The target is a YbjN domain-containing protein from Cupriavidus.

Target sequence: MNQYAEQFKDFLEKALADPELAAVAQPGQDFEADSFRCFALQTVYGTVLIDTSYGFVNSRFVSIVTFSWLRKLGEGDLQKAVVLTVYLNQHGAMTIDSDGSFQWAFGRDDAQDKELAWRVLGHLFMGIEAQLSRLTTSF

Starting nanobody, numbered sequentially along the chain: DVQLQASGGGSVQAGGSLRLSCVASQNVSSFLLLGWYRQVPGSQRERVALILGGFIDYAGSVEGRFTISRDNAKNSIYLQMNNLKPEDSAVYYCRALNDNTYWGQGTQVTVSS

Predicted complex (target, then binder):
Amino acid sequence: MNQYAEQFKDFLEKALADPELAAVAQPGQDFEADSFRCFALQTVYGTVLIDTSYGFVNSRFVSIVTFSWLRKLGEGDLQKAVVLTVYLNQHGAMTIDSDGSFQWAFGRDDAQDKELAWRVLGHLFMGIEAQLSRLTTSF
Amino acid sequence: DVQLQASGGGSVQAGGSLRLSCVASQNVSSFLLLGWYRQVPGSQRERVALILGGFIDYAGSVEGRFTISRDNAKNSIYLQMNNLKPEDSAVYYCRALNDNTYWGQGTQVTVSS
Repeated sequence: MNQYAEQFKDFLEKALADPELAAVAQPGQDFEADSFRCFALQTVYGTVLIDTSYGFVNSRFVSIVTFSWLRKLGEGDLQKAVVLTVYLNQHGAMTIDSDGSFQWAFGRDDAQDKELAWRVLGHLFMGIEAQLSRLTTSF
Repeated sequence: DVQLQASGGGSVQAGGSLRLSCVASQNVSSFLLLGWYRQVPGSQRERVALILGGFIDYAGSVEGRFTISRDNAKNSIYLQMNNLKPEDSAVYYCRALNDNTYWGQGTQVTVSS
């Protein structure tokens, strides 16, 4: 895990120690599945895998943090759906927008970090809810 | 710039009901979190109910008695409070989160024995 992704993990774990946030999501144990390195959240919707990689946004090198919701589909079948993508720059700032605005700093102030954690969880849960809505309308 | 206006508080006997309303100046469907919190003087503000991306959560002390809901057409969220108890007496605040967190001004609920 690169330095920026590790800083993001530390930010999120620290924020989730707050009892209010812990009620909806908690850090899970780190695990490896096949070819990727990740850590996990245990949420009220189940397990979300957090995977890190590298990429470019507006020709700038960034870390990419991908949140994938795990859903069991009967015996042994496991569906993995991407529900949120976060982009990190080298200055400890993040965005969910691929245009590279990077307007949200993390790891600097506990109150701001708590608010940012709520924002991340809100986007994550909206992404999961969108997947649930697609499944129900498919029938 | 979002404004939240809370209303619906009042005095009620134990076992009674109240419905709190909170009107937002923006479409409530655009918020990542909507919620109701309460505060008794000398204590920290505590979560009562929240809607997070569609997930609804209640504090254990109010589960089964309180119901949070939203009406997107009226840009409002509600807290229906049934079987009220004296320990529910507090100032109730609505909360909304998007890029920023916004709080209502609060509405007093007083439950007498």

All structures and changes in binding described here are computed predictions, not measurements.

## Position 98

Problem: What happens when the nanobody's CDR3 changes asparagine 98 to aspartate?

Solution: The modelled interface holds about level. Either residue hydrogen-bonds to the target's Arg119 through the backbone, which may explain why the side chain matters little. Binder Leu32 loses contact with target Met126. The starting design remains the running best.

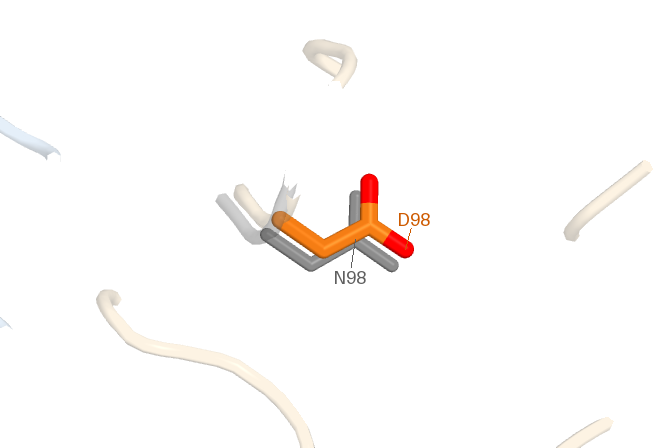
Asparagine 98 to aspartate, with the old side chain gray, the new one orange and no target residue (blue in other close-ups) near enough to draw. Only one of the repeated predictions is pictured each time, with dashes for its possible hydrogen bonds; the text follows the consensus of the predictions, so the two can differ.

## Position 53

Problem: How does glycine 53 to aspartate, in CDR2, fare?

Solution: The modelled interface deteriorates sharply. Gly53 grazes the target's Gly122, Phe125, Met126 and Glu129, while the candidate cannot be placed reliably. A carboxylate probably suits neither this tight, greasy spot nor the acidic Glu129.

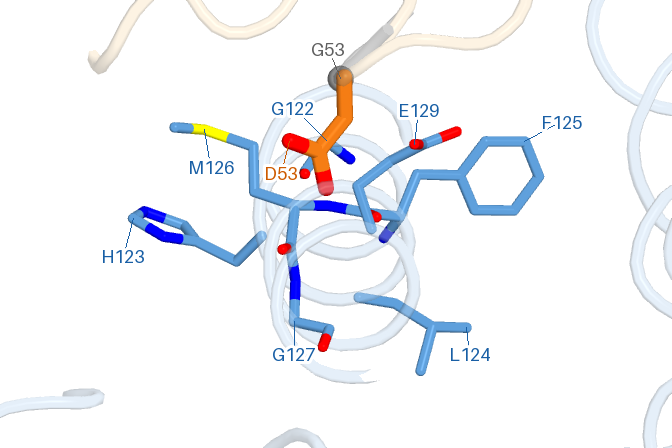
Glycine 53 to aspartate, laid onto the earlier pose near target Gly122, Phe125, Met126 and Glu129.

## Position 99

Problem: What does aspartate 99 to glycine do in CDR3?

Solution: The modelled interface deteriorates. Asp99 rests against the target's Trp104 and makes a backbone hydrogen bond to Arg119; with glycine, the pose becomes uncertain. Removing the side chain may cost both packing and a negative charge near that arginine.

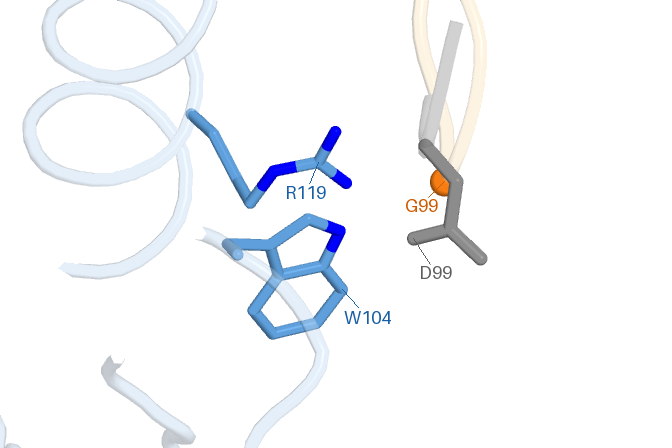
Aspartate 99 to glycine, beside target Trp104 and Arg119.

## Position 33

Problem: What follows from leucine 33 to isoleucine in CDR1?

Solution: This candidate's modelled interface deteriorates greatly. Leu33 leans on the target's Trp118, and no dependable pose emerges with isoleucine. Both are equally large and hydrophobic, so the likely issue is shape: isoleucine branches closer to the backbone.

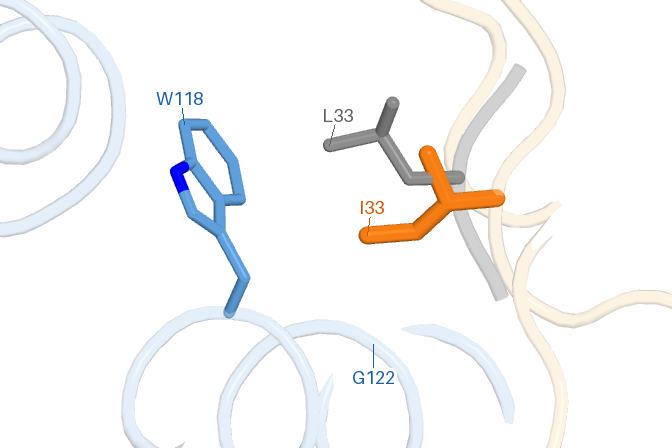
Leucine 33 to isoleucine, beside target Trp118 and Gly122.

## Positions 52, 55 and 95

Problem: What if we combine leucine 52 to alanine and phenylalanine 55 to tryptophan in CDR2 with arginine 95 to serine in CDR3?

Solution: The modelled interface deteriorates badly, leaving the pose in doubt. In the running best, Leu52 nestles among the target's Val24, Trp118, Leu121, Gly122 and Phe125. Phe55 meets Val24, Val44, Tyr45 and Phe125, and Arg95 forms salt bridges with Glu20 and Glu115. Lost packing, added bulk or lost charge could each be responsible.

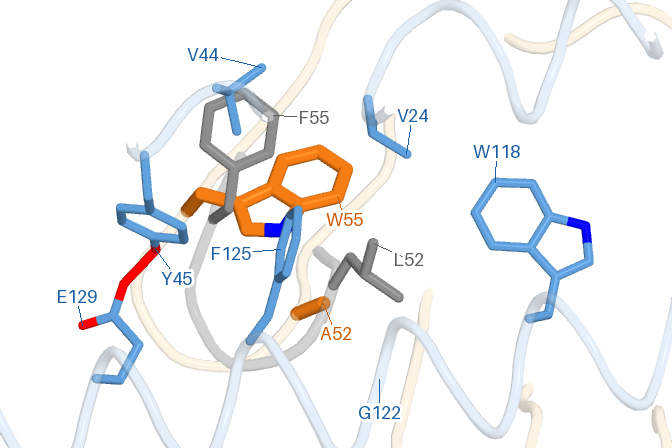
Leucine 52 to alanine and phenylalanine 55 to tryptophan, laid onto the earlier pose near target Val24, Tyr45, Trp118 and Phe125.

## Positions 52, 57 and 97

Problem: How about leucine 52 to glutamate and aspartate 57 to proline in CDR2, plus leucine 97 to phenylalanine in CDR3?

Solution: Together they make the modelled interface deteriorate steeply, with no trustworthy pose. Glutamate brings charge to Leu52's hydrophobic site, a plausible cause. But proline also constrains the backbone where Asp57 skims the target's Ala23, and phenylalanine adds bulk where Leu97 meets Trp118 and Arg119.

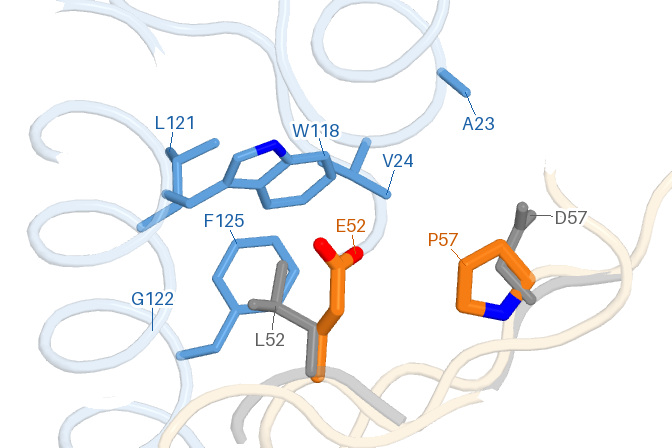
Leucine 52 to glutamate and aspartate 57 to proline, laid onto the earlier pose near target Ala23, Val24, Trp118 and Phe125.

## Positions 53, 95 and 97

Problem: What comes of glycine 53 to tryptophan, arginine 95 to tyrosine and leucine 97 to histidine?

Solution: The modelled interface deteriorates severely, and the binder's placement is unclear. Tryptophan may crowd the target helix around Met126, tyrosine cannot reproduce Arg95's salt bridges, and histidine offers the target's Trp118 a more polar partner. These effects cannot be separated.

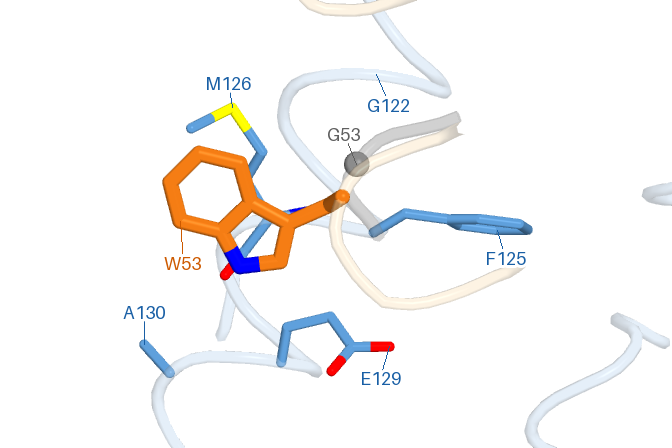
Glycine 53 to tryptophan, laid onto the earlier pose near target Gly122, Phe125, Met126 and Glu129.

## Position 50

Problem: What does leucine 50 to methionine do in CDR2?

Solution: The modelled interface improves. Both side chains lie against the target's Trp118, and binder framework residue Tyr37 loses its hydrogen bond to target Glu20, so the contacts do not explain the gain. Perhaps the longer, flexible methionine fits more comfortably. This candidate becomes the running best.

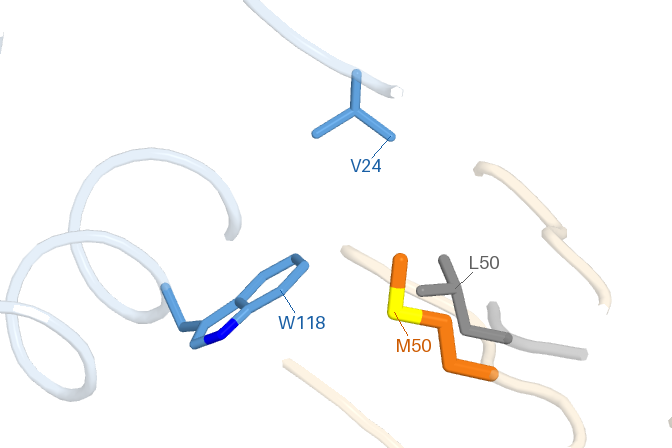
Leucine 50 to methionine, beside target Val24 and Trp118.

## Positions 53, 54 and 99

Problem: What happens with glycine 53 to tryptophan, glycine 54 to tryptophan and aspartate 99 to histidine?

Solution: The modelled interface deteriorates drastically, without a reliable pose. Both CDR2 glycines brush the target's Tyr45 and Glu129, where large rings may not fit. Histidine also removes Asp99's negative charge near the target's Arg119, so the cause remains open.

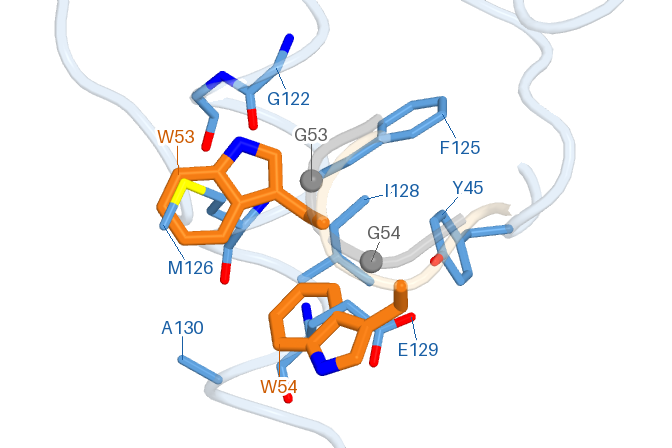
Glycines 53 and 54 to tryptophan, laid onto the earlier pose near target Tyr45, Phe125, Met126 and Glu129.

## Positions 53, 54 and 101

Problem: How do glycine 53 to leucine, glycine 54 to proline and, in CDR3, threonine 101 to valine fare together?

Solution: Here the modelled interface deteriorates heavily, and the pose is unresolved. Leucine and proline could crowd or distort the CDR2 turn. Valine lacks a hydroxyl, which probably forfeits Thr101's hydrogen bond to the target's Glu115. None is tested alone.

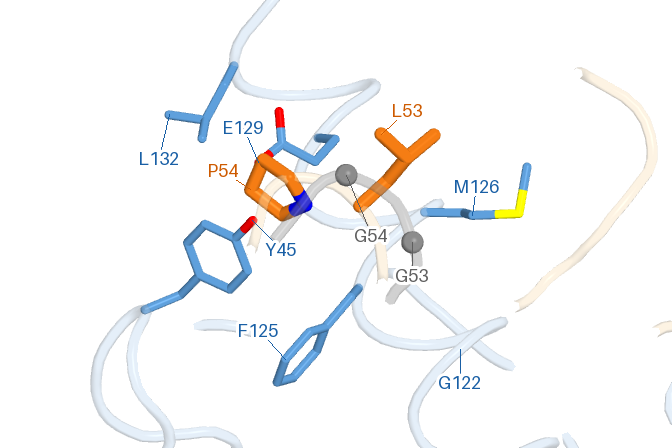
Glycine 53 to leucine and glycine 54 to proline, laid onto the earlier pose near target Tyr45, Phe125, Met126 and Glu129.

## Position 53 again

Problem: What about glycine 53 to alanine?

Solution: With this substitution, the modelled interface improves. Glycine's glancing contacts give way to packing against the target's Phe125 and Met126. Binder Gly54 gains a backbone hydrogen bond to target Glu129, although binder Leu52 loses touch with target Leu121. A methyl group seems to fill a gap too small for the bulkier residues tried. Ala53 joins Met50 in the running best.

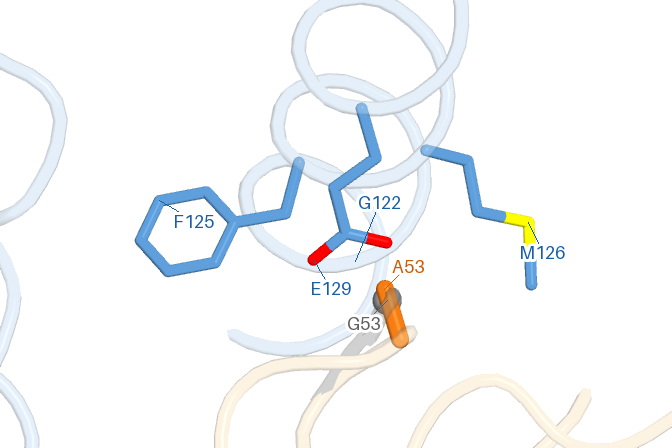
Glycine 53 to alanine, beside target Gly122, Phe125, Met126 and Glu129.

## Position 99 again

Problem: What does reversing the charge, aspartate 99 to arginine, do?

Solution: The modelled interface deteriorates. In the running best, Asp99 makes just its backbone hydrogen bond to the target's Arg119. Arginine keeps it, adding contact with target Trp104 and a salt bridge to target Asp97. Those additions do not explain the loss, but positive charge near Arg119 might.

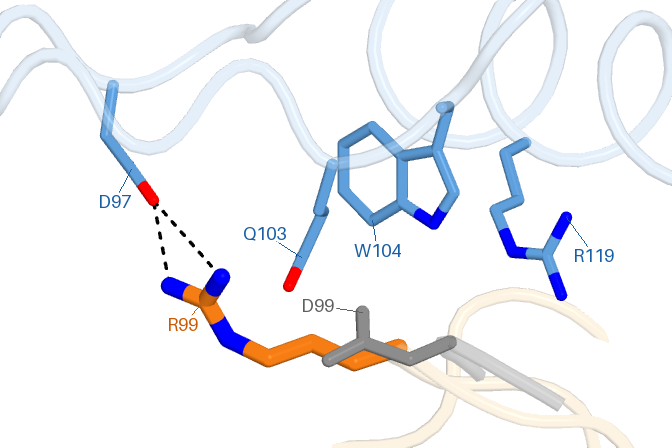
Aspartate 99 to arginine, beside target Asp97, Gln103, Trp104 and Arg119.

## Position 99 with a hydrophobic side chain

Problem: How does aspartate 99 to leucine compare?

Solution: The modelled interface deteriorates by a wide margin. Leucine retains the backbone bond to the target's Arg119 and adds packing against Trp104, so the contacts offer no explanation. Since glycine and arginine also fare worse, aspartate's charge may matter even without a salt bridge.

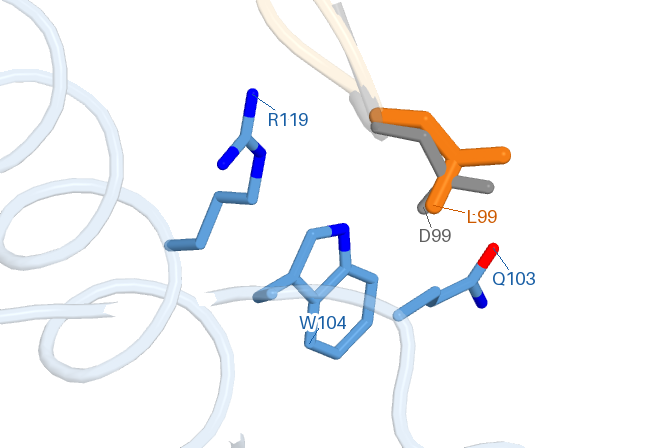
Aspartate 99 to leucine, beside target Gln103, Trp104 and Arg119.

## Positions 50, 54 and 57

Problem: What results from methionine 50 to phenylalanine, glycine 54 to serine and aspartate 57 to asparagine?

Solution: The modelled interface improves with this combination. Phe50 keeps the contact with the target's Trp118 and also reaches Glu20 and Val24. Ser54 adds a side-chain hydrogen bond to Glu129 alongside the backbone one, while Asn57, like aspartate, only skims Ala23. Binder Leu52 regains target Leu121. Broader packing and the new bond plausibly help, but no substitution is isolated. All three enter the running best.

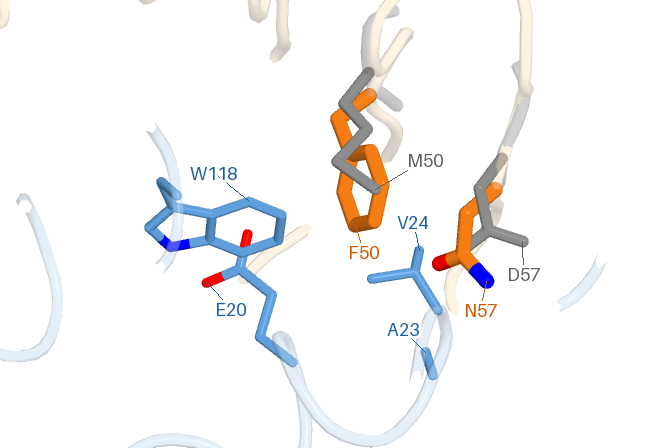
Methionine 50 to phenylalanine and aspartate 57 to asparagine, beside target Glu20, Ala23, Val24 and Trp118.

## Position 54

Problem: What is the effect of serine 54 to aspartate?

Solution: The modelled interface deteriorates. The backbone bond to the target's Glu129 survives, but serine's side-chain bond gives way to a carboxylate pressed against that glutamate. Losing a donor and bringing like charges together probably accounts for the decline.

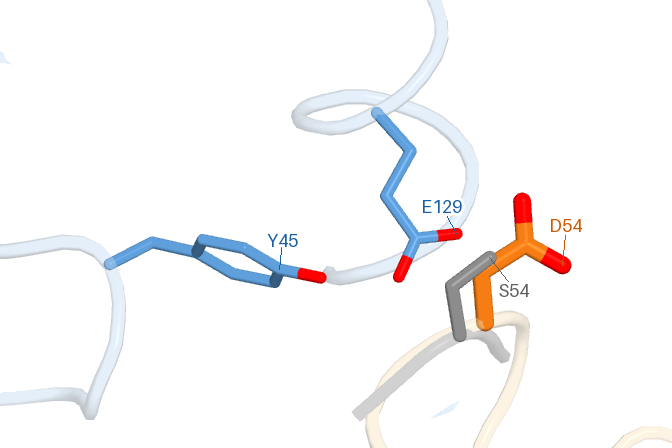
Serine 54 to aspartate, beside target Tyr45 and Glu129.

## Positions 32, 54 and 55

Problem: What happens with leucine 32 to threonine in CDR1, serine 54 to tyrosine and phenylalanine 55 to methionine?

Solution: The modelled interface deteriorates strongly. Leu32 spans the target's Arg119, Gly122, His123 and Met126, whereas the shorter threonine reaches only Met126. Tyr54 rests against Glu129 without serine's hydrogen bonds. Met55 keeps Val24 and Phe125 but trades Val44 for Tyr45. Any of these changes may contribute.

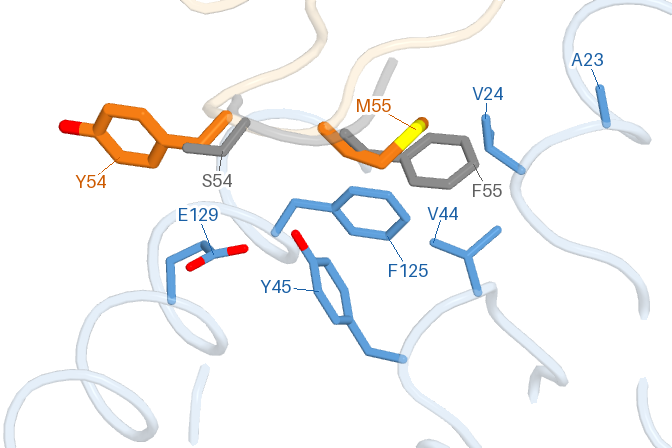
Serine 54 to tyrosine and phenylalanine 55 to methionine, beside target Val24, Val44, Tyr45, Phe125 and Glu129.

## What this target wants

The best design overall carries Phe50, Ala53, Ser54 and Asn57. Its modelled interface improves greatly on the starting one, and its pose is predicted with confidence.

Final sequence: DVQLQASGGGSVQAGGSLRLSCVASQNVSSFLLLGWYRQVPGSQRERVAFILASFINYAGSVEGRFTISRDNAKNSIYLQMNNLKPEDSAVYYCRALNDNTYWGQGTQVTVSS

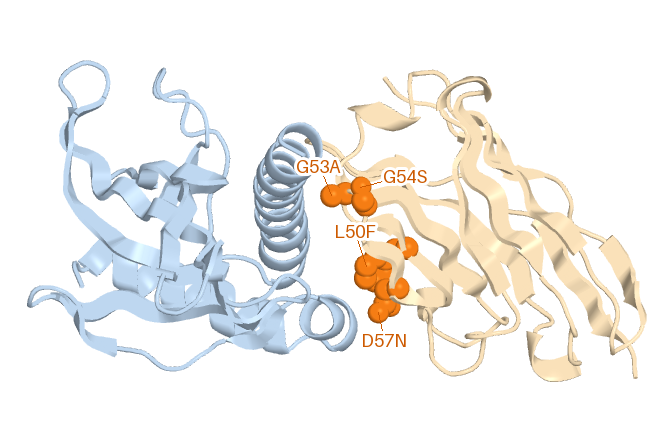
The final complex, with the target pale blue, the binder pale orange and side chains that differ from the start as orange spheres.

The predictions favor hydrophobic coverage of the target helix from Trp118 to Met126, along with nearby Val24. Binder Leu32, Leu33, Phe50, Leu52 and Phe55 provide it, and shape appears important, since even isoleucine at 33 fares far worse. They favor a small nonpolar alanine at 53 and a small hydrogen-bond donor at 54, facing target Glu129.

Around this core, the favored design keeps Leu97 and Asp99 by the target's Arg119, Thr101 bonded to Glu115, and Tyr37 and Arg47 against Glu20. Arg95 stays too, though its starting salt bridges are absent from the final model and it is never changed alone.

The predictions argue against acidic side chains at 53 or 54 and against replacing Asp99, even when the replacement adds contacts. Bulk at 53 or 54 and smaller or charged residues at 52 also look unfavorable, though that evidence comes only from combined substitutions.